# Tuning an antibody Fv against a polyketide cyclase

The target is a polyketide cyclase from Pseudomonadota: MKEETTFDFNMSALRVWSLISDLRGYARWHPIYRIAGDAERGAEMDVTWLLFKGDRKMTTQMVINRLTKPQLIGWQMGVKGFLTFDERYEIEPIANGVSIHHSVECRGIIGGLVGRMMRKGLRRTMRVQDAAFLALLRRQSRLPGRSMRHHRRPIKPPPPPPGAAND

The starting binder is an antibody Fv: VH: QVQLVQSGAEVKKPGASVKVSCKAFGYTSTPYVIHWVRQAPGQGLEWVGWIFTPGDFTNYAQKFQGRVTMTRDTSISTAYMELSRLRSDDTAVYYCARSALLPRSFQIWGQGTMVTVSS VL: DIQMTQSPSSVSASVGDRVTIACRASESVSKYLNWYQQRPGKAPQLLITAANNLQSGVPSRFSGSGSGTDFTLTINSLQPEDFATYYCQQTRQMPFTFGGGTKLEIK

Predicted complex (target, then binder):
Amino acid sequence: MKEETTFDFNMSALRVWSLISDLRGYARWHPIYRIAGDAERGAEMDVTWLLFKGDRKMTTQMVINRLTKPQLIGWQMGVKGFLTFDERYEIEPIANGVSIHHSVECRGIIGGLVGRMMRKGLRRTMRVQDAAFLALLRRQSRLPGRSMRHHRRPIKPPPPPPGAAND
Amino acid sequence: QVQLVQSGAEVKKPGASVKVSCKAFGYTSTPYVIHWVRQAPGQGLEWVGWIFTPGDFTNYAQKFQGRVTMTRDTSISTAYMELSRLRSDDTAVYYCARSALLPRSFQIWGQGTMVTVSS
Amino acid sequence: DIQMTQSPSSVSASVGDRVTIACRASESVSKYLNWYQQRPGKAPQLLITAANNLQSGVPSRFSGSGSGTDFTLTINSLQPEDFATYYCQQTRQMPFTFGGGTKLEIK
Repeated sequence: MKEETTFDFNMSALRVWSLISDLRGYARWHPIYRIAGDAERGAEMDVTWLLFKGDRKMTTQMVINRLTKPQLIGWQMGVKGFLTFDERYEIEPIANGVSIHHSVECRGIIGGLVGRMMRKGLRRTMRVQDAAFLALLRRQSRLPGRSMRHHRRPIKPPPPPPGAAND
Repeated sequence: QVQLVQSGAEVKKPGASVKVSCKAFGYTSTPYVIHWVRQAPGQGLEWVGWIFTPGDFTNYAQKFQGRVTMTRDTSISTAYMELSRLRSDDTAVYYCARSALLPRSFQIWGQGTMVTVSS
Repeated sequence: DIQMTQSPSSVSASVGDRVTIACRASESVSKYLNWYQQRPGKAPQLLITAANNLQSGVPSRFSGSGSGTDFTLTINSLQPEDFATYYCQQTRQMPFTFGGGTKLEIK
């Protein structure tokens, strides 16, 4: 079972990458994940899920299983062969910025069952994550990078978050 | 808080079958996994398999595939392991152990059930 | 299947001694290695998860270390109740496999 979202934003792929790949920095913006490690291919670390606005916490393993700068970051959470949540962000350059593809897939011998049980919750969680990341991108697009002279053009307003029409 | 209580010792002849029970006491409403682990006299721990709740999904170590069946009865909070075509090298203490949905450790163990296979 | 090798298979020690038990995996298990204590006639009890996380109620004289394929359980200042058999277990992937055990005996 796989859930996917897509949204566009007017920002360079490398700059989007610097934000999504800063796993320890998720504490400053991510509504759910607190990650105790850095993005290195094959790295294993703890991720803590903040549920019910932080009233309940659950810690599990996260393994970085895809890392291709600046295009792709992905990780697997759970137990291989039993139940995993495979999550990835793919950054695709387009004419006016990037298209950001976000997916989560439940795999393993019970993945189909758990995926069906949790489908609505997973979709809600992805919408919340995407909205938070889009808000981060909007905030960061107002902070120009260091320039040799001055910032040359204003940053266009981003589009609405994806997934709002999926109700 | 959760306790696992297993059925009593069994003595069996080669070729017979044995069915060991593992009853849970305490609140167990969340999804969980029951693992079965055995220990021959003077030997180490050997994982036999697991059964997932809900849905009766099972997975067995290759060594036991075709001879072991794990079942459960949720109405009495009891898991079962049945081992068929017993041999003398199946003589062991059989433990049940519980883990969470994403099993990383076995925190709660039953007391063990001695199964002796002898002529 | 991931095979777990413990050494030594047995060790004799006195109360107050320091003991180190090794566990090696046939392939990387990252940090997903547990340690159990089994006293004679009893079920195993969980001591350590994720290589180095002591379980609640486990005395601080127990410690674990390691990552990848090589792991160590250390017991400082042995007490009479520590004479037992110790098992490692990988939980990186199923089937979860145990080491062969290390029996700690009174010298």

The site is largely hydrophobic. In the starting model, CDR-H2 rests against target I109, I110 and L113, while side chains from both antibody chains gather around target F82, a loop residue, and its neighbours V79 and L83. At the polar edge, VL K31 and VL R92 form salt bridges with target D46 and E44, respectively.

Every effect described here is calculated from a predicted structure, so neither structures nor outcomes are measured. Antibody residues are labelled VH or VL and numbered sequentially along each chain; all others belong to the target. Each variant is made from, and compared with, the best design so far, called the parent.

1. VH F52M, in CDR-H2, is predicted to impair binding. The phenylalanine lies against I110 and L113 on a target helix. With methionine, the complex cannot be modelled reliably, so the new contacts are unknown. A flat, rigid ring probably covers this surface better than a flexible chain does, and the parent stays.

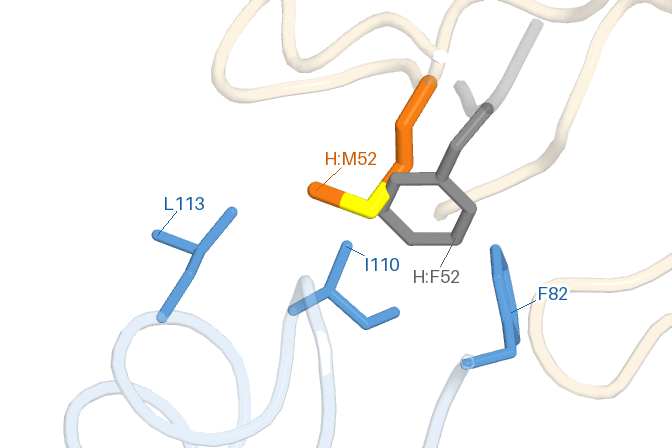
VH F52M beside target F82, I110 and L113, with the old side chain in gray, the new one in orange and target residues in blue. Here and below, any dashes link polar atoms that lie close in one sampled model; some don't hold up in repeat predictions, and the text doesn't count them.

2. VH R104P, in CDR-H3, is favored by the calculation. Arginine's hydrogen bond to the backbone of target G78 gives way to proline packing against V79. Elsewhere, VH P31 gains contact with target M117, VH F52 with V114 and VH L102 with F85, while VH P103 loses F82. Such scattered changes suggest that proline shapes the loop in a way that reseats the antibody. This variant becomes the parent.

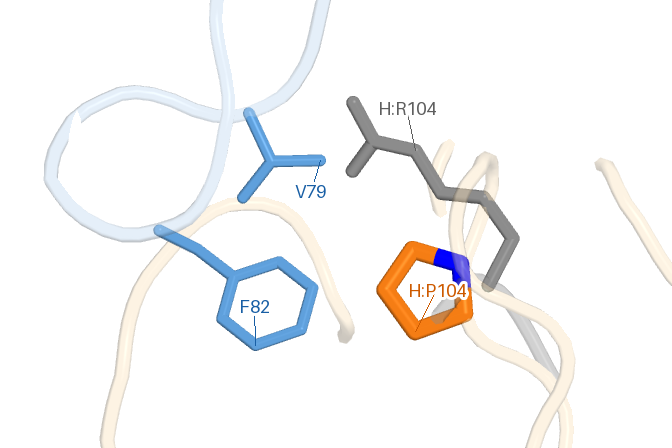
VH R104P with target V79 and F82, the old binder laid onto the new pose.

3. VL R92K, in CDR-L3, leaves predicted binding about the same. Arginine forms a salt bridge with target E44 and a hydrogen bond with Q61, whereas lysine only grazes those residues and V79. The polar bonds seem to bring little net benefit, perhaps because water competes for them. The parent is kept.

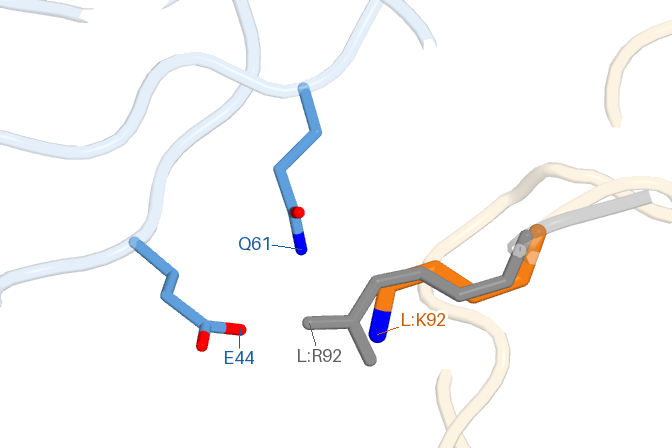
VL R92K with target E44 and Q61.

4. With VL M94E, also in CDR-L3, predicted binding is much weaker. Methionine sits against the ring of target F82, and the glutamate variant yields no dependable arrangement of the complex. A likely reason is the cost of removing water from a carboxylate beside a nonpolar ring that offers no compensating charge.

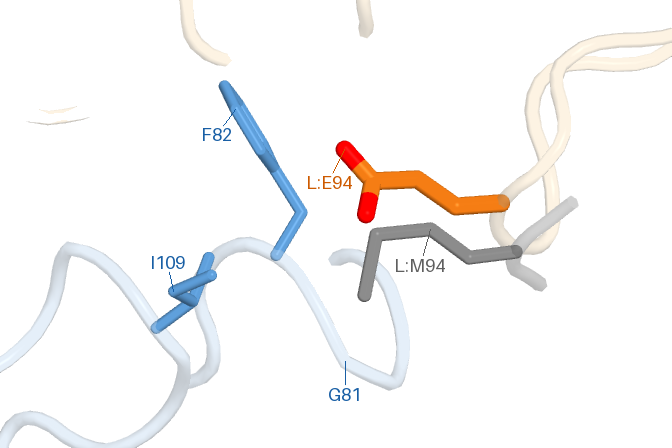
VL M94E near target G81, F82 and I109.

5. VH L102P underperforms badly in silico. This CDR-H3 leucine nestles among target M58, G78, V79, L83 and F85, and with proline the antibody's placement becomes uncertain. Proline has less reach and restricts the backbone, so it may both empty this hydrophobic niche and distort the loop.

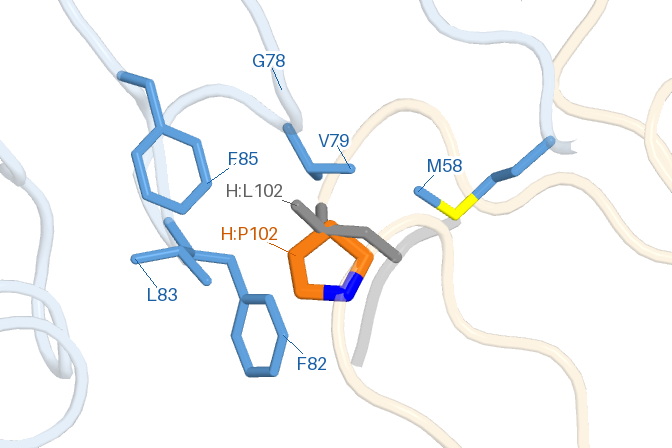
VH L102P among target M58, G78, V79, F82, L83 and F85.

6. VH F52G is strongly disfavored by the calculation. In the parent, the ring covers target I110, L113 and V114; the glycine variant gives no trustworthy model. Considered alongside methionine, this suggests that the helix needs a broad nonpolar partner, and that removing the side chain altogether is especially costly.

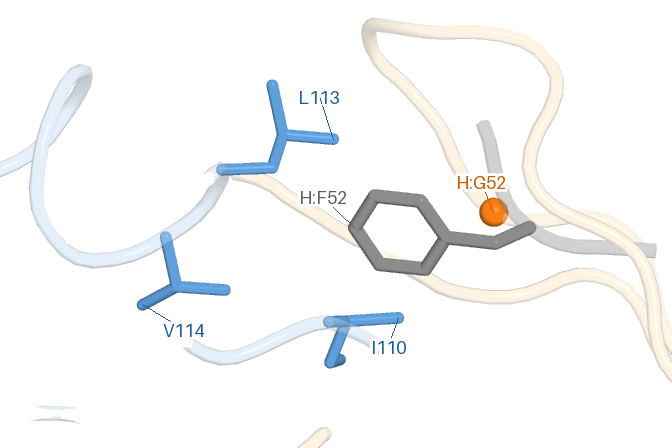
VH F52G facing target I110, L113 and V114.

7. VH F57Y, in CDR-H2, makes no appreciable difference to the prediction. Tyrosine keeps phenylalanine's contacts with target I109 and I110 but gives up L113. The added hydroxyl appears to be tolerated and the lost contact dispensable. The mutation is not carried forward.

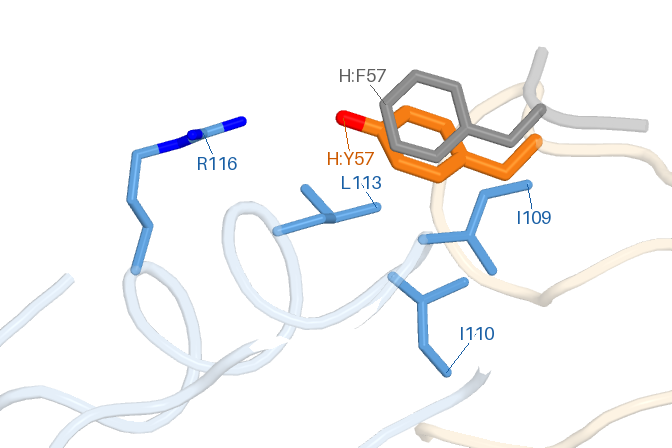
VH F57Y with target I109, I110, L113 and R116.

8. VL Y32E, in CDR-L1, performs about as well as the parent in silico. Tyrosine lies against target T60, Q61, G78 and V79 and hydrogen-bonds to the backbones of Q61 and G78. Glutamate retains the packing and backbone bond at Q61, but brings a negative charge near target D46, whose salt bridge with VL K31 disappears. These changes look unfavorable and do not explain the neutral result. Tyrosine stays.

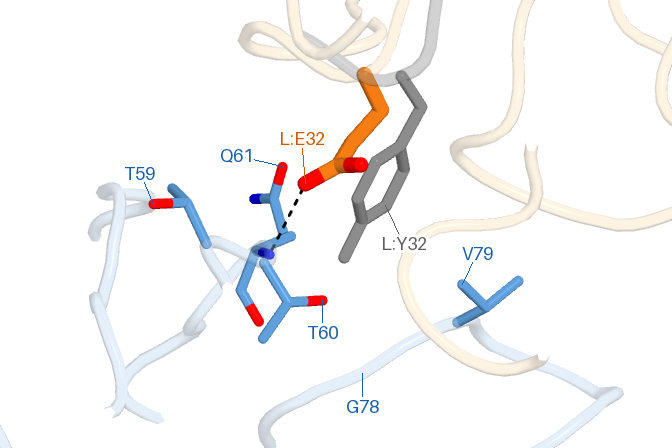
VL Y32E alongside target T59, T60, Q61, G78 and V79.

9. Predicted binding is weaker with VH V33F, in CDR-H1. Valine only brushes target F82, while phenylalanine presses against both F82 and I110. VL S30 also gains a hydrogen bond to target E44, but VH F52 loses its contact with I110. The larger ring may crowd a neighbour that is already well placed.

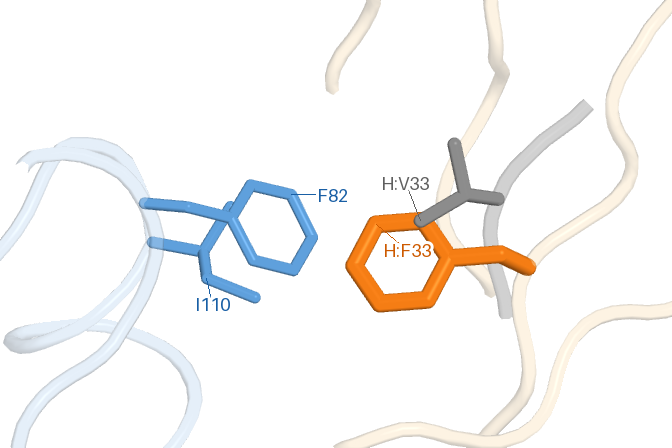
VH V33F with target F82 and I110.

10. VH L101R, in CDR-H3, is predicted to impair binding severely. Leucine makes only glancing contact with target F82, L83, I110 and V114, and the arginine variant cannot be positioned with confidence. Those surroundings are all nonpolar, so even a loosely packed spot is probably a poor home for a long, charged side chain.

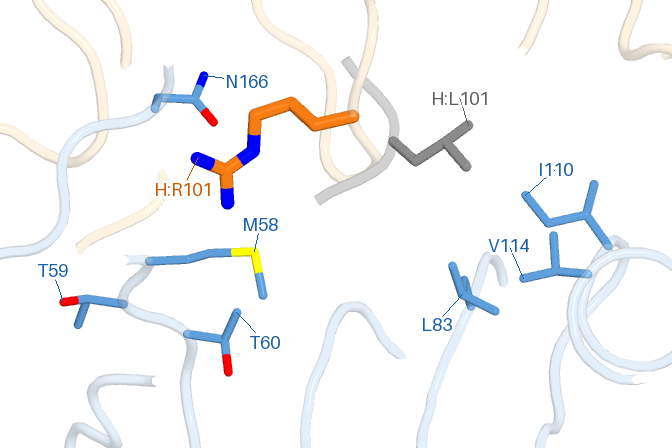
VH L101R laid onto the earlier design's pose, with target residues including M58, L83, I110 and V114.

11. VL R92G outperforms the parent in silico. The salt bridge to target E44 and hydrogen bond to Q61 go, leaving glycine in faint contact with V79 and K80. VH P103 also loses its packing against target M58. The contacts do not account for the gain; since lysine here is neutral, glycine's small size or backbone freedom may be what helps. This is the new parent.

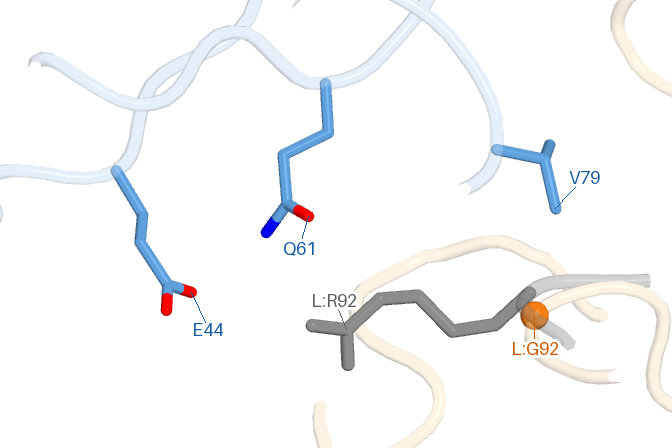
VL R92G near target E44, Q61 and V79.

12. The calculation is indifferent to VH P54N, in CDR-H2. Asparagine rests against target M117 as proline does, although VH F52 loses contact with I110. Proline's ring seems unnecessary for meeting the methionine, but with no gain the parent is unchanged.

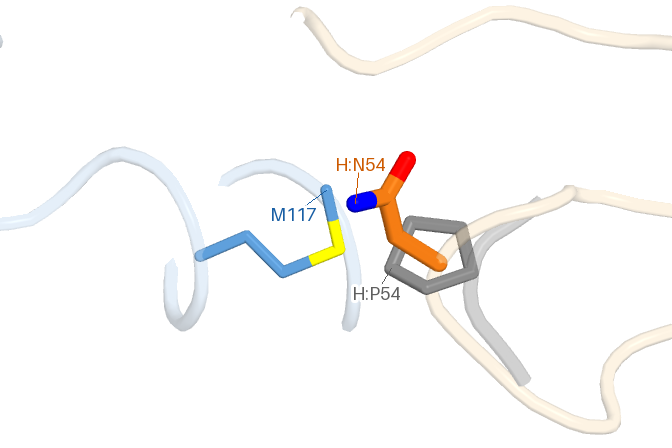
VH P54N beside target M117.

13. VH R98M is heavily disfavored by the calculation. Neither residue makes a lasting contact with the target. VH P103 regains target M58 and VL Y32 adds a hydrogen bond to T60, which does not explain the decline. Arginine at the base of CDR-H3 often supports the loop's shape, so the effect may arise within the antibody.

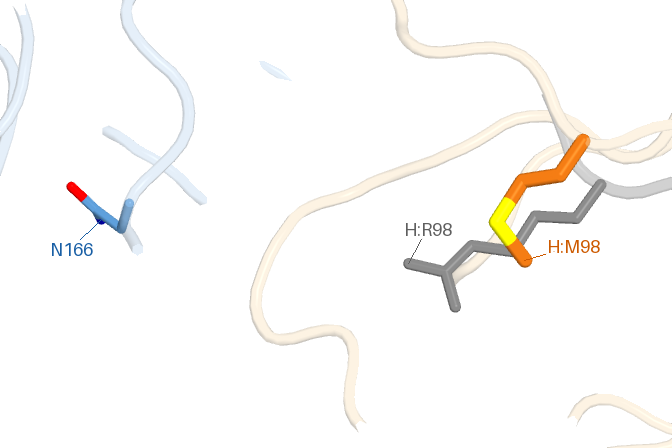
VH R98M with target N166.

14. VH D56G, in CDR-H2, is predicted to improve binding. Neither aspartate nor glycine engages the target consistently. VH L101 gains packing against target L83, while VH F52 loses M117, VH F57 loses I109 and VL S30 loses a hydrogen bond to Q61. That exchange offers no clear explanation. Glycine may ease the loop's turn, or removing a charge may suit the nearby hydrophobic surface. The variant takes over as parent.

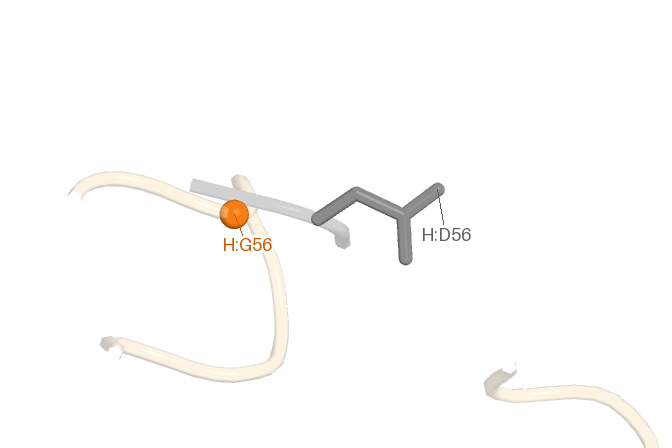
VH D56G, with no target residue close enough to be drawn.

15. With VH P104V, predicted binding is far weaker. Proline contacts target V79 and F82, whereas valine keeps only F82. VL Y32 also loses V79, although VL F96 picks it up and VH F57 regains I109. Because both arginine and valine trail proline here, the ring's shape and backbone constraint probably matter more than hydrophobicity alone.

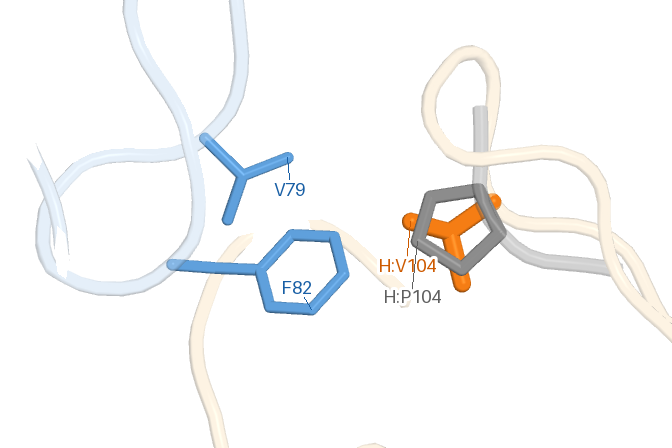
VH P104V with target V79 and F82.

16. VH L102F underperforms in silico. Phenylalanine keeps leucine's contacts with target G78, L83 and F85, drops V79, and reaches W49, M58, T60 and M77. Other residues adjust: VH L101 trades target L83 for I110, VH F57 loses I110, VL K31 shifts its packing from D46 to Q61, and VL S30 gains a hydrogen bond to E44. The ring touches more of the target, but its bulk seems to disturb the surrounding fit.

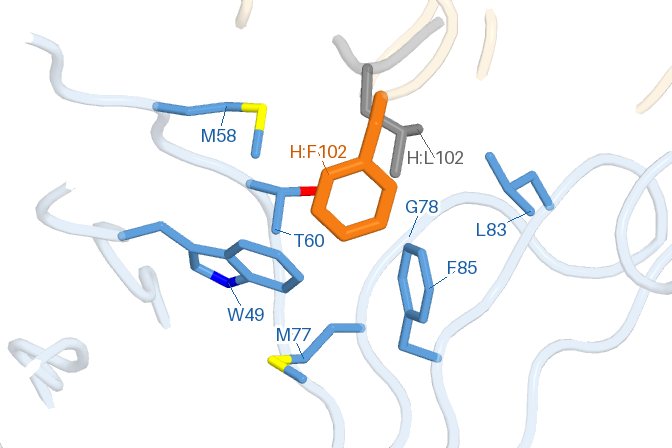
VH L102F among target W49, M58, T60, M77, G78, L83 and F85.

17. VH F57N leaves predicted binding essentially unchanged. Asparagine preserves the packing against target I110 and adds a hydrogen bond to the backbone of I109, which may offset the smaller nonpolar surface. As with tyrosine, the position appears tolerant, and the parent is retained.

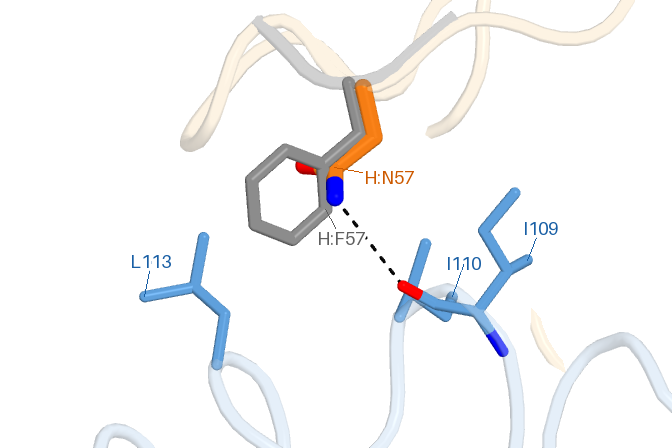
VH F57N beside target I109, I110 and L113.

The best design carries VH D56G, VH R104P and VL R92G. Its interface is modelled with confidence, and its predicted binding is much stronger than that of the starting antibody.

Its sequence is: VH: QVQLVQSGAEVKKPGASVKVSCKAFGYTSTPYVIHWVRQAPGQGLEWVGWIFTPGGFTNYAQKFQGRVTMTRDTSISTAYMELSRLRSDDTAVYYCARSALLPPSFQIWGQGTMVTVSS VL: DIQMTQSPSSVSASVGDRVTIACRASESVSKYLNWYQQRPGKAPQLLITAANNLQSGVPSRFSGSGSGTDFTLTINSLQPEDFATYYCQQTGQMPFTFGGGTKLEIK

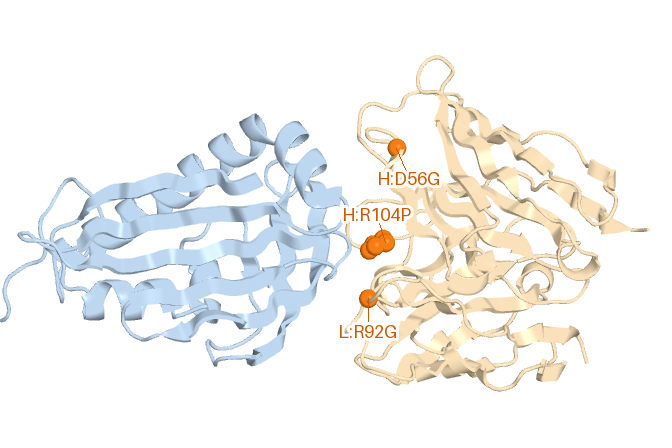
The whole final complex, with the target in pale blue, the binder in pale orange and side chains that differ from the start as orange spheres.

For this target, the predictions favor closely fitted nonpolar side chains at the centre of the site. That means an aromatic ring at VH 52 against target I110, L113 and V114, leucine at VH 102 against V79, L83 and F85, and proline at VH 104 against V79 and F82. A nonpolar residue such as methionine suits VL 94, which joins VH V33, VH W50 and VL F96 around target F82, although the last two are untested.

The edges are more forgiving in the calculations. VH 54, VH 57 and VL 32 accept the polar replacements tried, and the salt bridges to target E44 and D46 each appear dispensable. Positions with little or no contact also matter: glycine is favored at VH 56 and VL 92, and arginine at VH 98. The predictions argue against adding charge at VL 94 or VH 101, adding aromatic bulk at VH 33 or VH 102, putting proline at VH 102, or giving up the rings of VH F52 and VH P104.